Researcher: The nanobody covers a surface of ribosomal protein uL14 from Elusimicrobium minutum where hydrophobic side chains on strands lie among lysines and arginines, with loops alongside.

The target is: MIQLRSIINVADNSGARKVQCFKVRGGHHRDIATLGDVIMCSVRDAIPTSSIKKGDVVRAVVVRVAREKRRKDGSYIRFDENAVCIINENGEPKGTRVFGPIARELRDKNFLKIISLAPEVI

The starting nanobody is: QLQLVESGGGLVQAGGSLRLSCTASGSADVMGWFRQGPGKEREFVAVIDVDNGDTYYVDSVKGRFTISRDNAKNTLYLQMNSLKSEDTAVYYCAAFVFIGPLLYDYWGKGTRVTVSS

Co-folded model of the target and the binder:
């Protein structure tokens, strides 16, 4: 799970390398985001020639979490890292490539373009 | 639908100041200002977290611009000081609202700021 102020790796070629989460979905006073959640982030590190710059505010979707998440069938999923992909206001990826595996939950939450760009969905 | 109405744009000399206002018809989770200069893409300027008041600015405006909000009036402000010609743009108020698992954004029509030398 991802909390406010978490620094998170970017798993695409959008130009951002690391972001810091500053806003997650509210409700019941929870400051937690998980797989497939959309969050707001500030860019902490970016490729120098990128249109996305350090300090920019971006929308992102959580594609990997380092903590175990229980699935409806009772199985668990955990990745080696927390990661996000940068998205536009329509939920479409800003990048053209997704690096590494992403969670199946993104298909269930209708991030189909991101799914299509990923090398592996688990 | 959340409605956003900007005001306060105008012509100002370089080095001058201007205050933008944005009145919202409802509540949001994050509010902010974006701008689009001539021939450029819309870019982030500043946001404020409505719940805790934290602010974030693009580097080019840090120390010159201040975002603030009046909760009672449901009004967002952008105080712009030490204006430069590169600050010339249409300034848009934006609000971001979580509804269920999704984040929705709402935009005003914009207010024009022109900085003359």
């Amino acid at each position: 799970m991802i909390q406010l102020r978490s620094i998170i790796n970017v798993a695409d070629n959008s130009g951002a390398r690391k972001v810091q989460c500053f806003k997650v979905r509210g409700g019941h006073h929870r400051d937690i985001a998980t797989l497939g959640d959309v969050i707001m982030c500030s860019v902490r590190d970016a490729i120098p020639t990128s249109s996305i710059k350090k300090g920019d505010v971006v929308r992102a979707v959580v594609v990997r979490v380092a903590r175990e998440k229980r699935r409806k069938d009772g199985s668990y999923i955990r990745f080696d890292e927390n990661a996000v992909c940068i998205i536009n206001e329509n939920g479409e990826p800003k990048g053209t490539r997704v690096f590494g595996p992403i969670a199946r939950e993104l298909r269930d939450k209708n991030f189909l373009k991101i799914i299509s760009l990923a090398p592996e969905v688990i | 639908q959340l409605q956003l109405v900007e005001s306060g744009g105008g012509l100002v000399q370089a080095g001058g100041s201007l205050r933008l206002s944005c009145t919202a018809s409802g509540s949001a989770d994050v509010m902010g200002w974006f701008r689009q200069g001539p021939g450029k893409e819309r870019e982030f300027v500043a946001v404020i977290d409505v719940d805790n008041g934290d602010t974030y600015y693009v580097d080019s405006v840090k120390g010159r611009f201040t975002i603030s909000r009046d909760n009672a009036k449901n009004t967002l402000y952008l105080q712009m000081n030490s204006l430069k010609s590169e600050d010339t743009a249409v300034y848009y108020c934006a609000a971001f609202v979580f509804i269920g698992p999704l984040l929705y954004d709402y935009w005003g029509k914009g207010t024009r700021v022109t900085v003359s030398s």

Modeller: Every structure and binding effect here is computed, with none measured. Numbering runs sequentially along each chain, without an antibody scheme.

Researcher: The first round is Asp29Gln/Phe98Glu. Binder Asp29 grazes target Lys23, while Phe98 rests against target Val24, Arg25 and Val38. What happens?

Modeller: The pair is predicted to be very harmful, leaving no reliable binding pose. A carboxylate beside two valines may be costly, though the mutations aren't separated here. The start remains the working design.

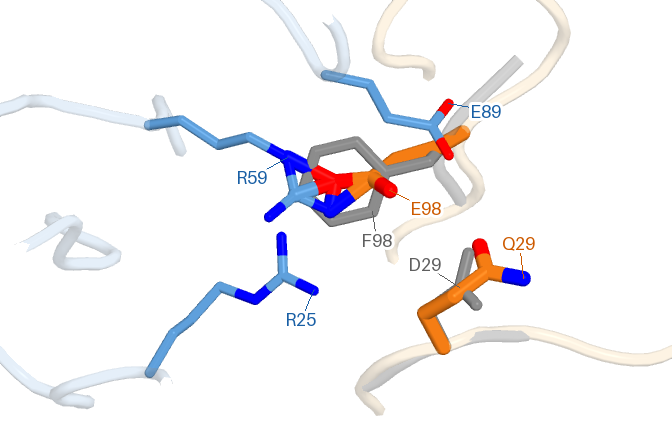
Asp29Gln/Phe98Glu near target Arg25, Arg59 and Glu89, with the old binder overlaid on the new pose, old side chains gray, new ones orange and target residues blue. Only one of the repeated predictions is pictured each time, with dashes for its possible hydrogen bonds; the discussion ignores those that don't recur across predictions.

Researcher: What about Pro101Arg? The proline lightly contacts target Arg25 and Val38.

Modeller: It is predicted to be harmless but isn't kept. The arginine lies against target Lys109 and hydrogen-bonds to its backbone, yet these contacts bring no clear gain.

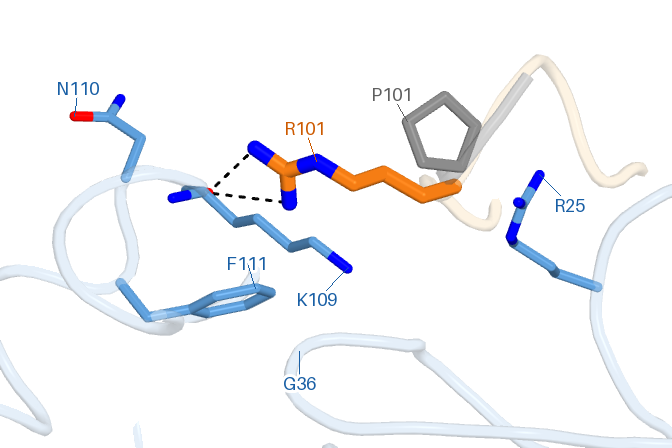
Pro101Arg with target Arg25, Lys109 and Phe111.

Researcher: And Asp29Gln/Asp51Trp? Asp29 skims target Lys23, and Asp51 forms a salt bridge with it.

Modeller: That comes out far behind in the prediction, with no dependable pose. Trading a salt bridge for a bulky ring is a plausible cause.

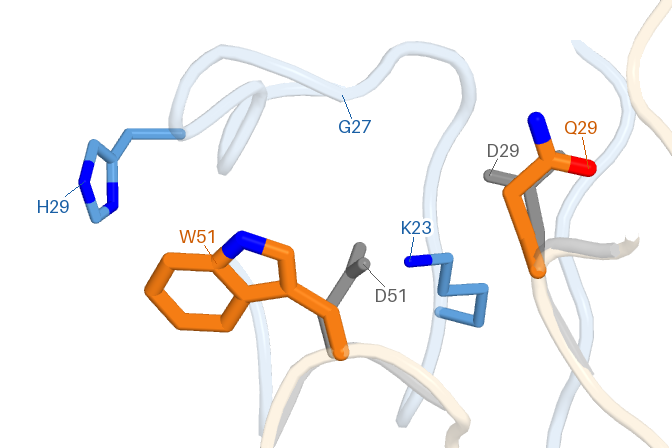
Asp29Gln/Asp51Trp with target Lys23, Gly27 and His29.

Researcher: What does Asp29Gln do alone, at that glancing contact with target Lys23?

Modeller: The prediction is about level, so the working design stays. Glutamine settles against Lys23, and its tolerance suggests that Phe98Glu and Asp51Trp drive the earlier losses.

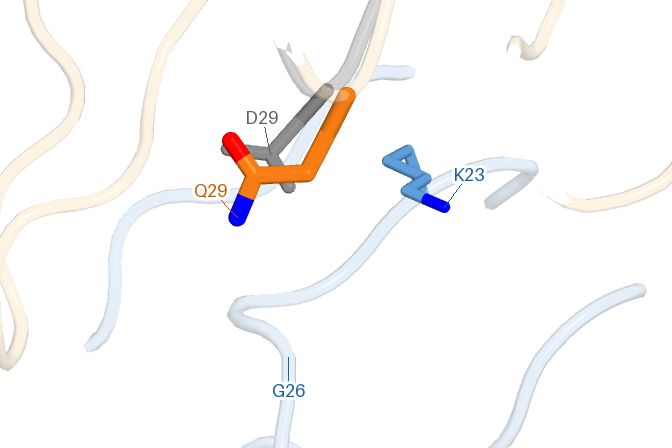
Asp29Gln with target Lys23 and Gly26.

Researcher: Next is Phe98Trp/Tyr104Lys. Phe98 sits on target Val24, Arg25 and Val38, and Tyr104 just reaches target Arg59.

Modeller: The modelled interaction gets stronger, and this becomes the working design. Trp98 covers target Lys23, Val24 and Arg25 and hydrogen-bonds to the Val38 backbone. Lys104 meets target Glu89 and hydrogen-bonds to Asn90, while binder Leu102 and Asp105 gain contacts with that loop. A positive charge near Glu89 may help, but either mutation could be responsible.

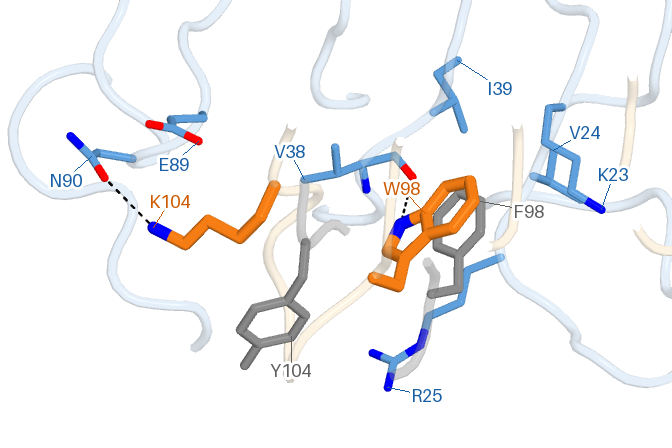
Phe98Trp/Tyr104Lys with target Lys23, Val24, Arg25, Val38, Glu89 and Asn90.

Researcher: Then Phe96Tyr/Pro101Arg? Phe96 leans on target Met40, and Pro101 brushes target Arg25 and Val38.

Modeller: This is predicted to bind more tightly, and both mutations carry forward. Tyr96 stays on Met40, and Arg101 reaches target Lys109. Arginine alone makes little difference in the starting design, so the gain may come from tyrosine or from the combination. The contacts don't settle it.

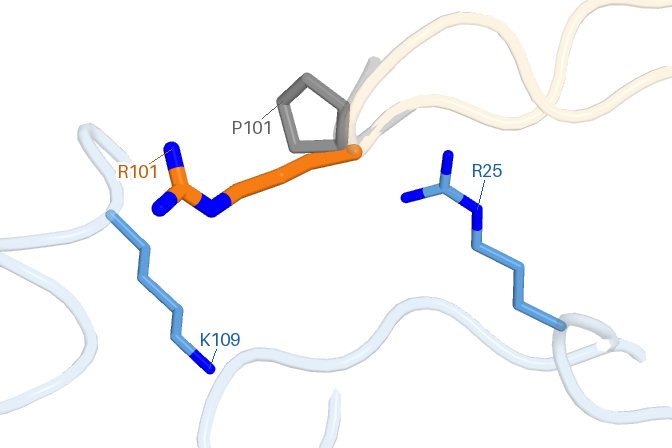
Pro101Arg with target Arg25 and Lys109.

Researcher: How about Val30Ile/Trp98Asp? Val30 touches target Lys23 and Met40, while Trp98 spans target Lys23 to Arg25 and bonds to the Val38 backbone.

Modeller: The modelled interaction gets much weaker, and the pose becomes uncertain. Both acidic replacements at position 98 accompany large losses, suggesting that this patch needs a ring's broad surface despite its positive charges. Ile30 may also contribute.

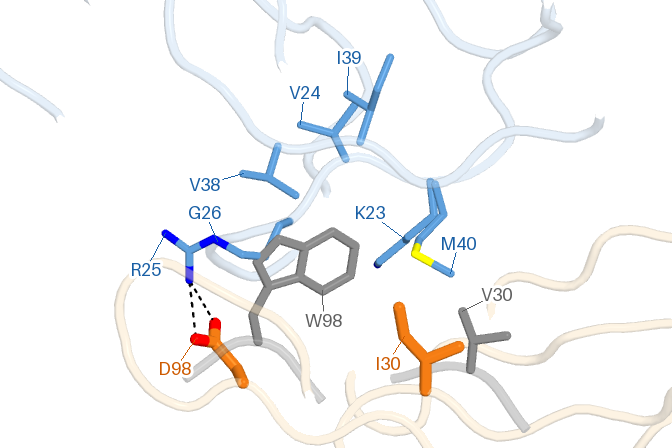
Val30Ile/Trp98Asp with target Lys23, Val24, Arg25, Val38 and Met40.

Researcher: And Asp49Glu/Asp105His? Asp49 makes a salt bridge with target Lys23. Asp105 makes one with target Arg59, plus a backbone hydrogen bond to target Glu89, whose like charge is close.

Modeller: It is predicted to be very harmful, with no trustworthy placement. Glutamate's extra length may disturb one bridge, and histidine probably forfeits the other. Their shares can't be separated.

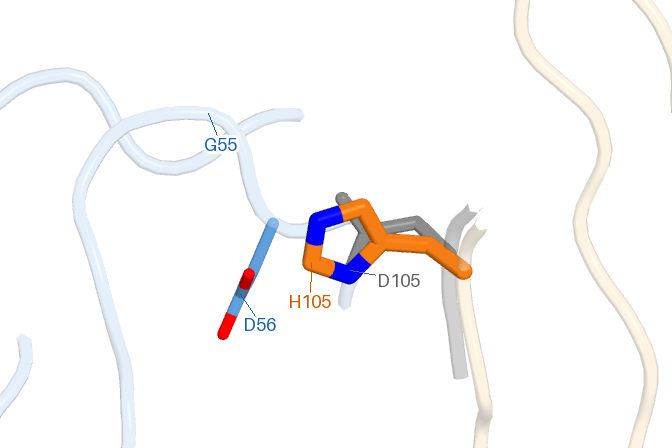
Asp105His near target Gly55 and Asp56, with the old binder overlaid on the new pose.

Researcher: What if that same aspartate, between target Arg59 and Glu89, undergoes Asp105Ser?

Modeller: That comes out about even in the prediction and isn't adopted. Serine hydrogen-bonds to both residues, while binder Lys104 loses its packing against Glu89. New bonds and reduced repulsion may offset the missing salt bridge.

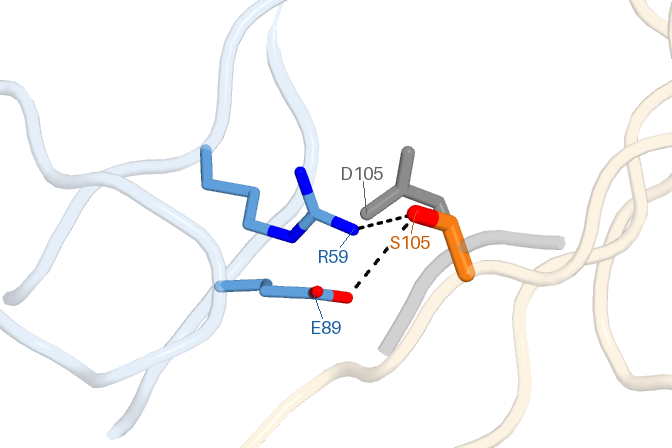
Asp105Ser with target Arg59 and Glu89.

Researcher: The next round is Leu103Gln. Leucine lies against target Met40 and Arg59, with a backbone hydrogen bond to the latter.

Modeller: It is predicted to bind far more weakly, and no convincing pose emerges. Glutamine is similar in size but polar, so hydrophobic contact with the methionine and the arginine's carbon chain probably matters.

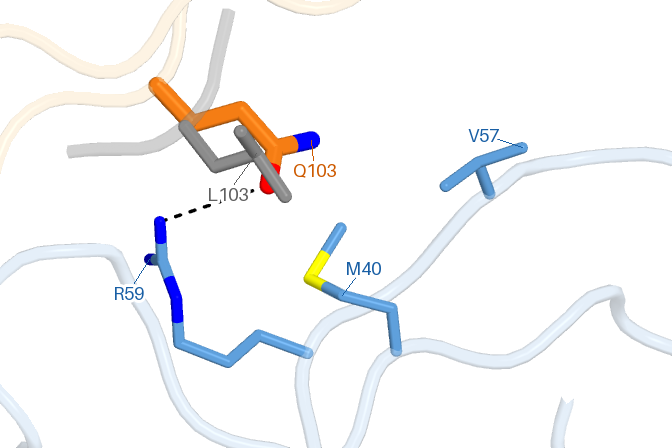
Leu103Gln near target Met40, Val57 and Arg59, with the old binder overlaid on the new pose.

Researcher: And Tyr56Phe/Leu103Trp? Tyr56 rests on target Phe22, and Leu103 on target Met40 and Arg59.

Modeller: The pair comes out far behind in the prediction. Phe56 contacts target Arg5 and Phe22, and Trp103 adds target Lys23 and Arg25 to leucine's contacts. However, binder Val30 loses target Met40, and binder Trp98 loses target Lys23 and Val24. The large ring may crowd its neighbours, outweighing contacts gained elsewhere.

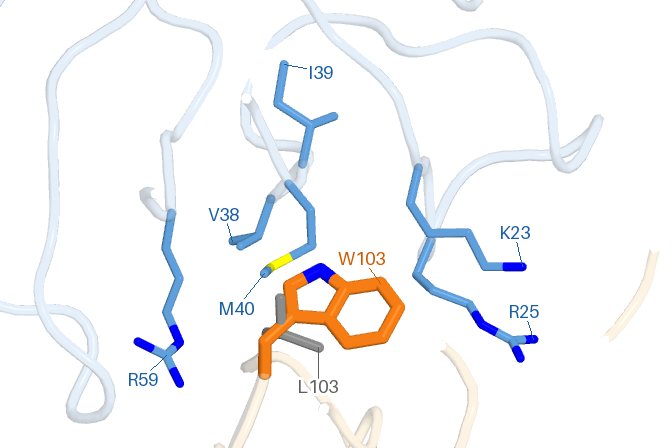
Leu103Trp with target Lys23, Arg25, Met40 and Arg59.

Researcher: What about Tyr56Phe/Tyr96Gln? These tyrosines touch target Phe22 and Met40, respectively.

Modeller: The modelled interaction gets far weaker, without a settled pose. Removing the ring from Met40 could explain it, but Tyr56Phe appears in both this loss and the previous one, so its missing hydroxyl may matter too.

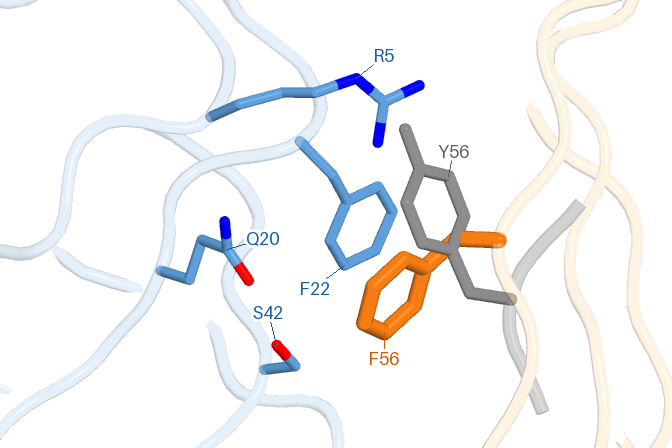
Tyr56Phe with target Arg5 and Phe22.

Researcher: Next, Gly100Trp. The glycine makes a backbone hydrogen bond to target Arg25.

Modeller: It is predicted to be harmless, and the working design keeps glycine. The bond survives, and binder Leu102 picks up target Phe111. A backbone contact probably depends little on the side chain, provided there is room.

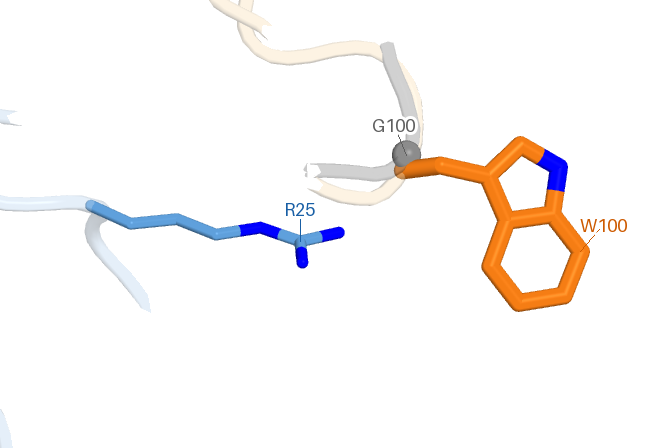
Gly100Trp with target Arg25.

Researcher: And Trp98Phe? The tryptophan covers target Lys23, Val24 and Arg25 and hydrogen-bonds to the Val38 backbone.

Modeller: It comes out slightly ahead in the prediction and is kept. Phenylalanine covers the same three residues without the hydrogen bond, and binder Leu102 gains target Phe111. The bond seems dispensable, which hints that Tyr104Lys supplies the earlier paired gain.

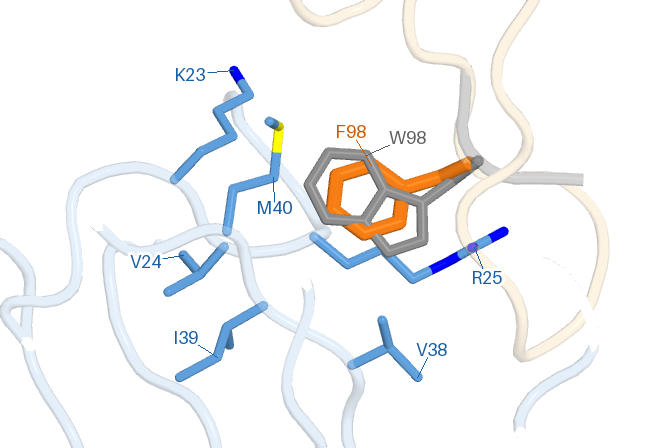
Trp98Phe with target Lys23, Val24, Arg25 and Val38.

Researcher: What does Leu102Ser/Leu103Asp do? Leu102 touches target Asn90 and Phe111, and Leu103 sits on target Met40 and Arg59.

Modeller: It is predicted to bind much more weakly, with no credible pose. As with Leu103Gln, lost hydrophobic contact is the likely cause, even with Arg59 available to pair with aspartate. Serine's part is unresolved.

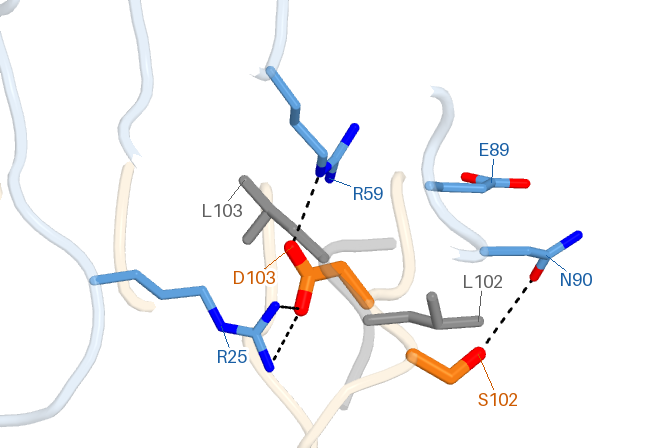
Leu102Ser/Leu103Asp near target Arg25, Arg59, Glu89 and Asn90, with the old binder overlaid on the new pose.

Researcher: Which design is best overall?

Modeller: The one carrying Phe96Tyr/Pro101Arg/Tyr104Lys, with phenylalanine restored at position 98. It comes out far ahead of the start in the prediction, with a confidently modelled interface.

Its sequence is: QLQLVESGGGLVQAGGSLRLSCTASGSADVMGWFRQGPGKEREFVAVIDVDNGDTYYVDSVKGRFTISRDNAKNTLYLQMNSLKSEDTAVYYCAAYVFIGRLLKDYWGKGTRVTVSS

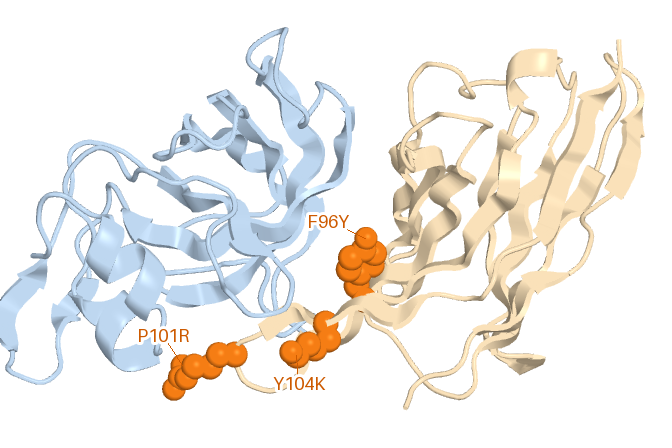
The final complex, with the target pale blue, the binder pale orange and side chains that differ from the start as orange spheres.

Researcher: So what does this target want from a binder?

Modeller: The predictions favor a hydrophobic centre of well-fitted side chains: leucine at binder position 103 against target Met40 and Arg59, an aromatic ring at 98 over target Lys23 to Arg25, and probably tyrosine at 96 on Met40. Around it, they favor keeping binder Asp49 and Asp51 paired with target Lys23, and Tyr56 on target Phe22, hydrogen-bonded to Arg5. Binder Lys104 by target Glu89 and Asn90, and Arg101 by target Lys109, accompany gains, though the support for all these outer positions comes from paired mutations.

Binder positions 29, 100 and 105 tolerate glutamine, tryptophan and serine, respectively, without clear benefit. The predictions argue against acids at 98, polar residues at 103, and probably extra bulk at 103 or 51.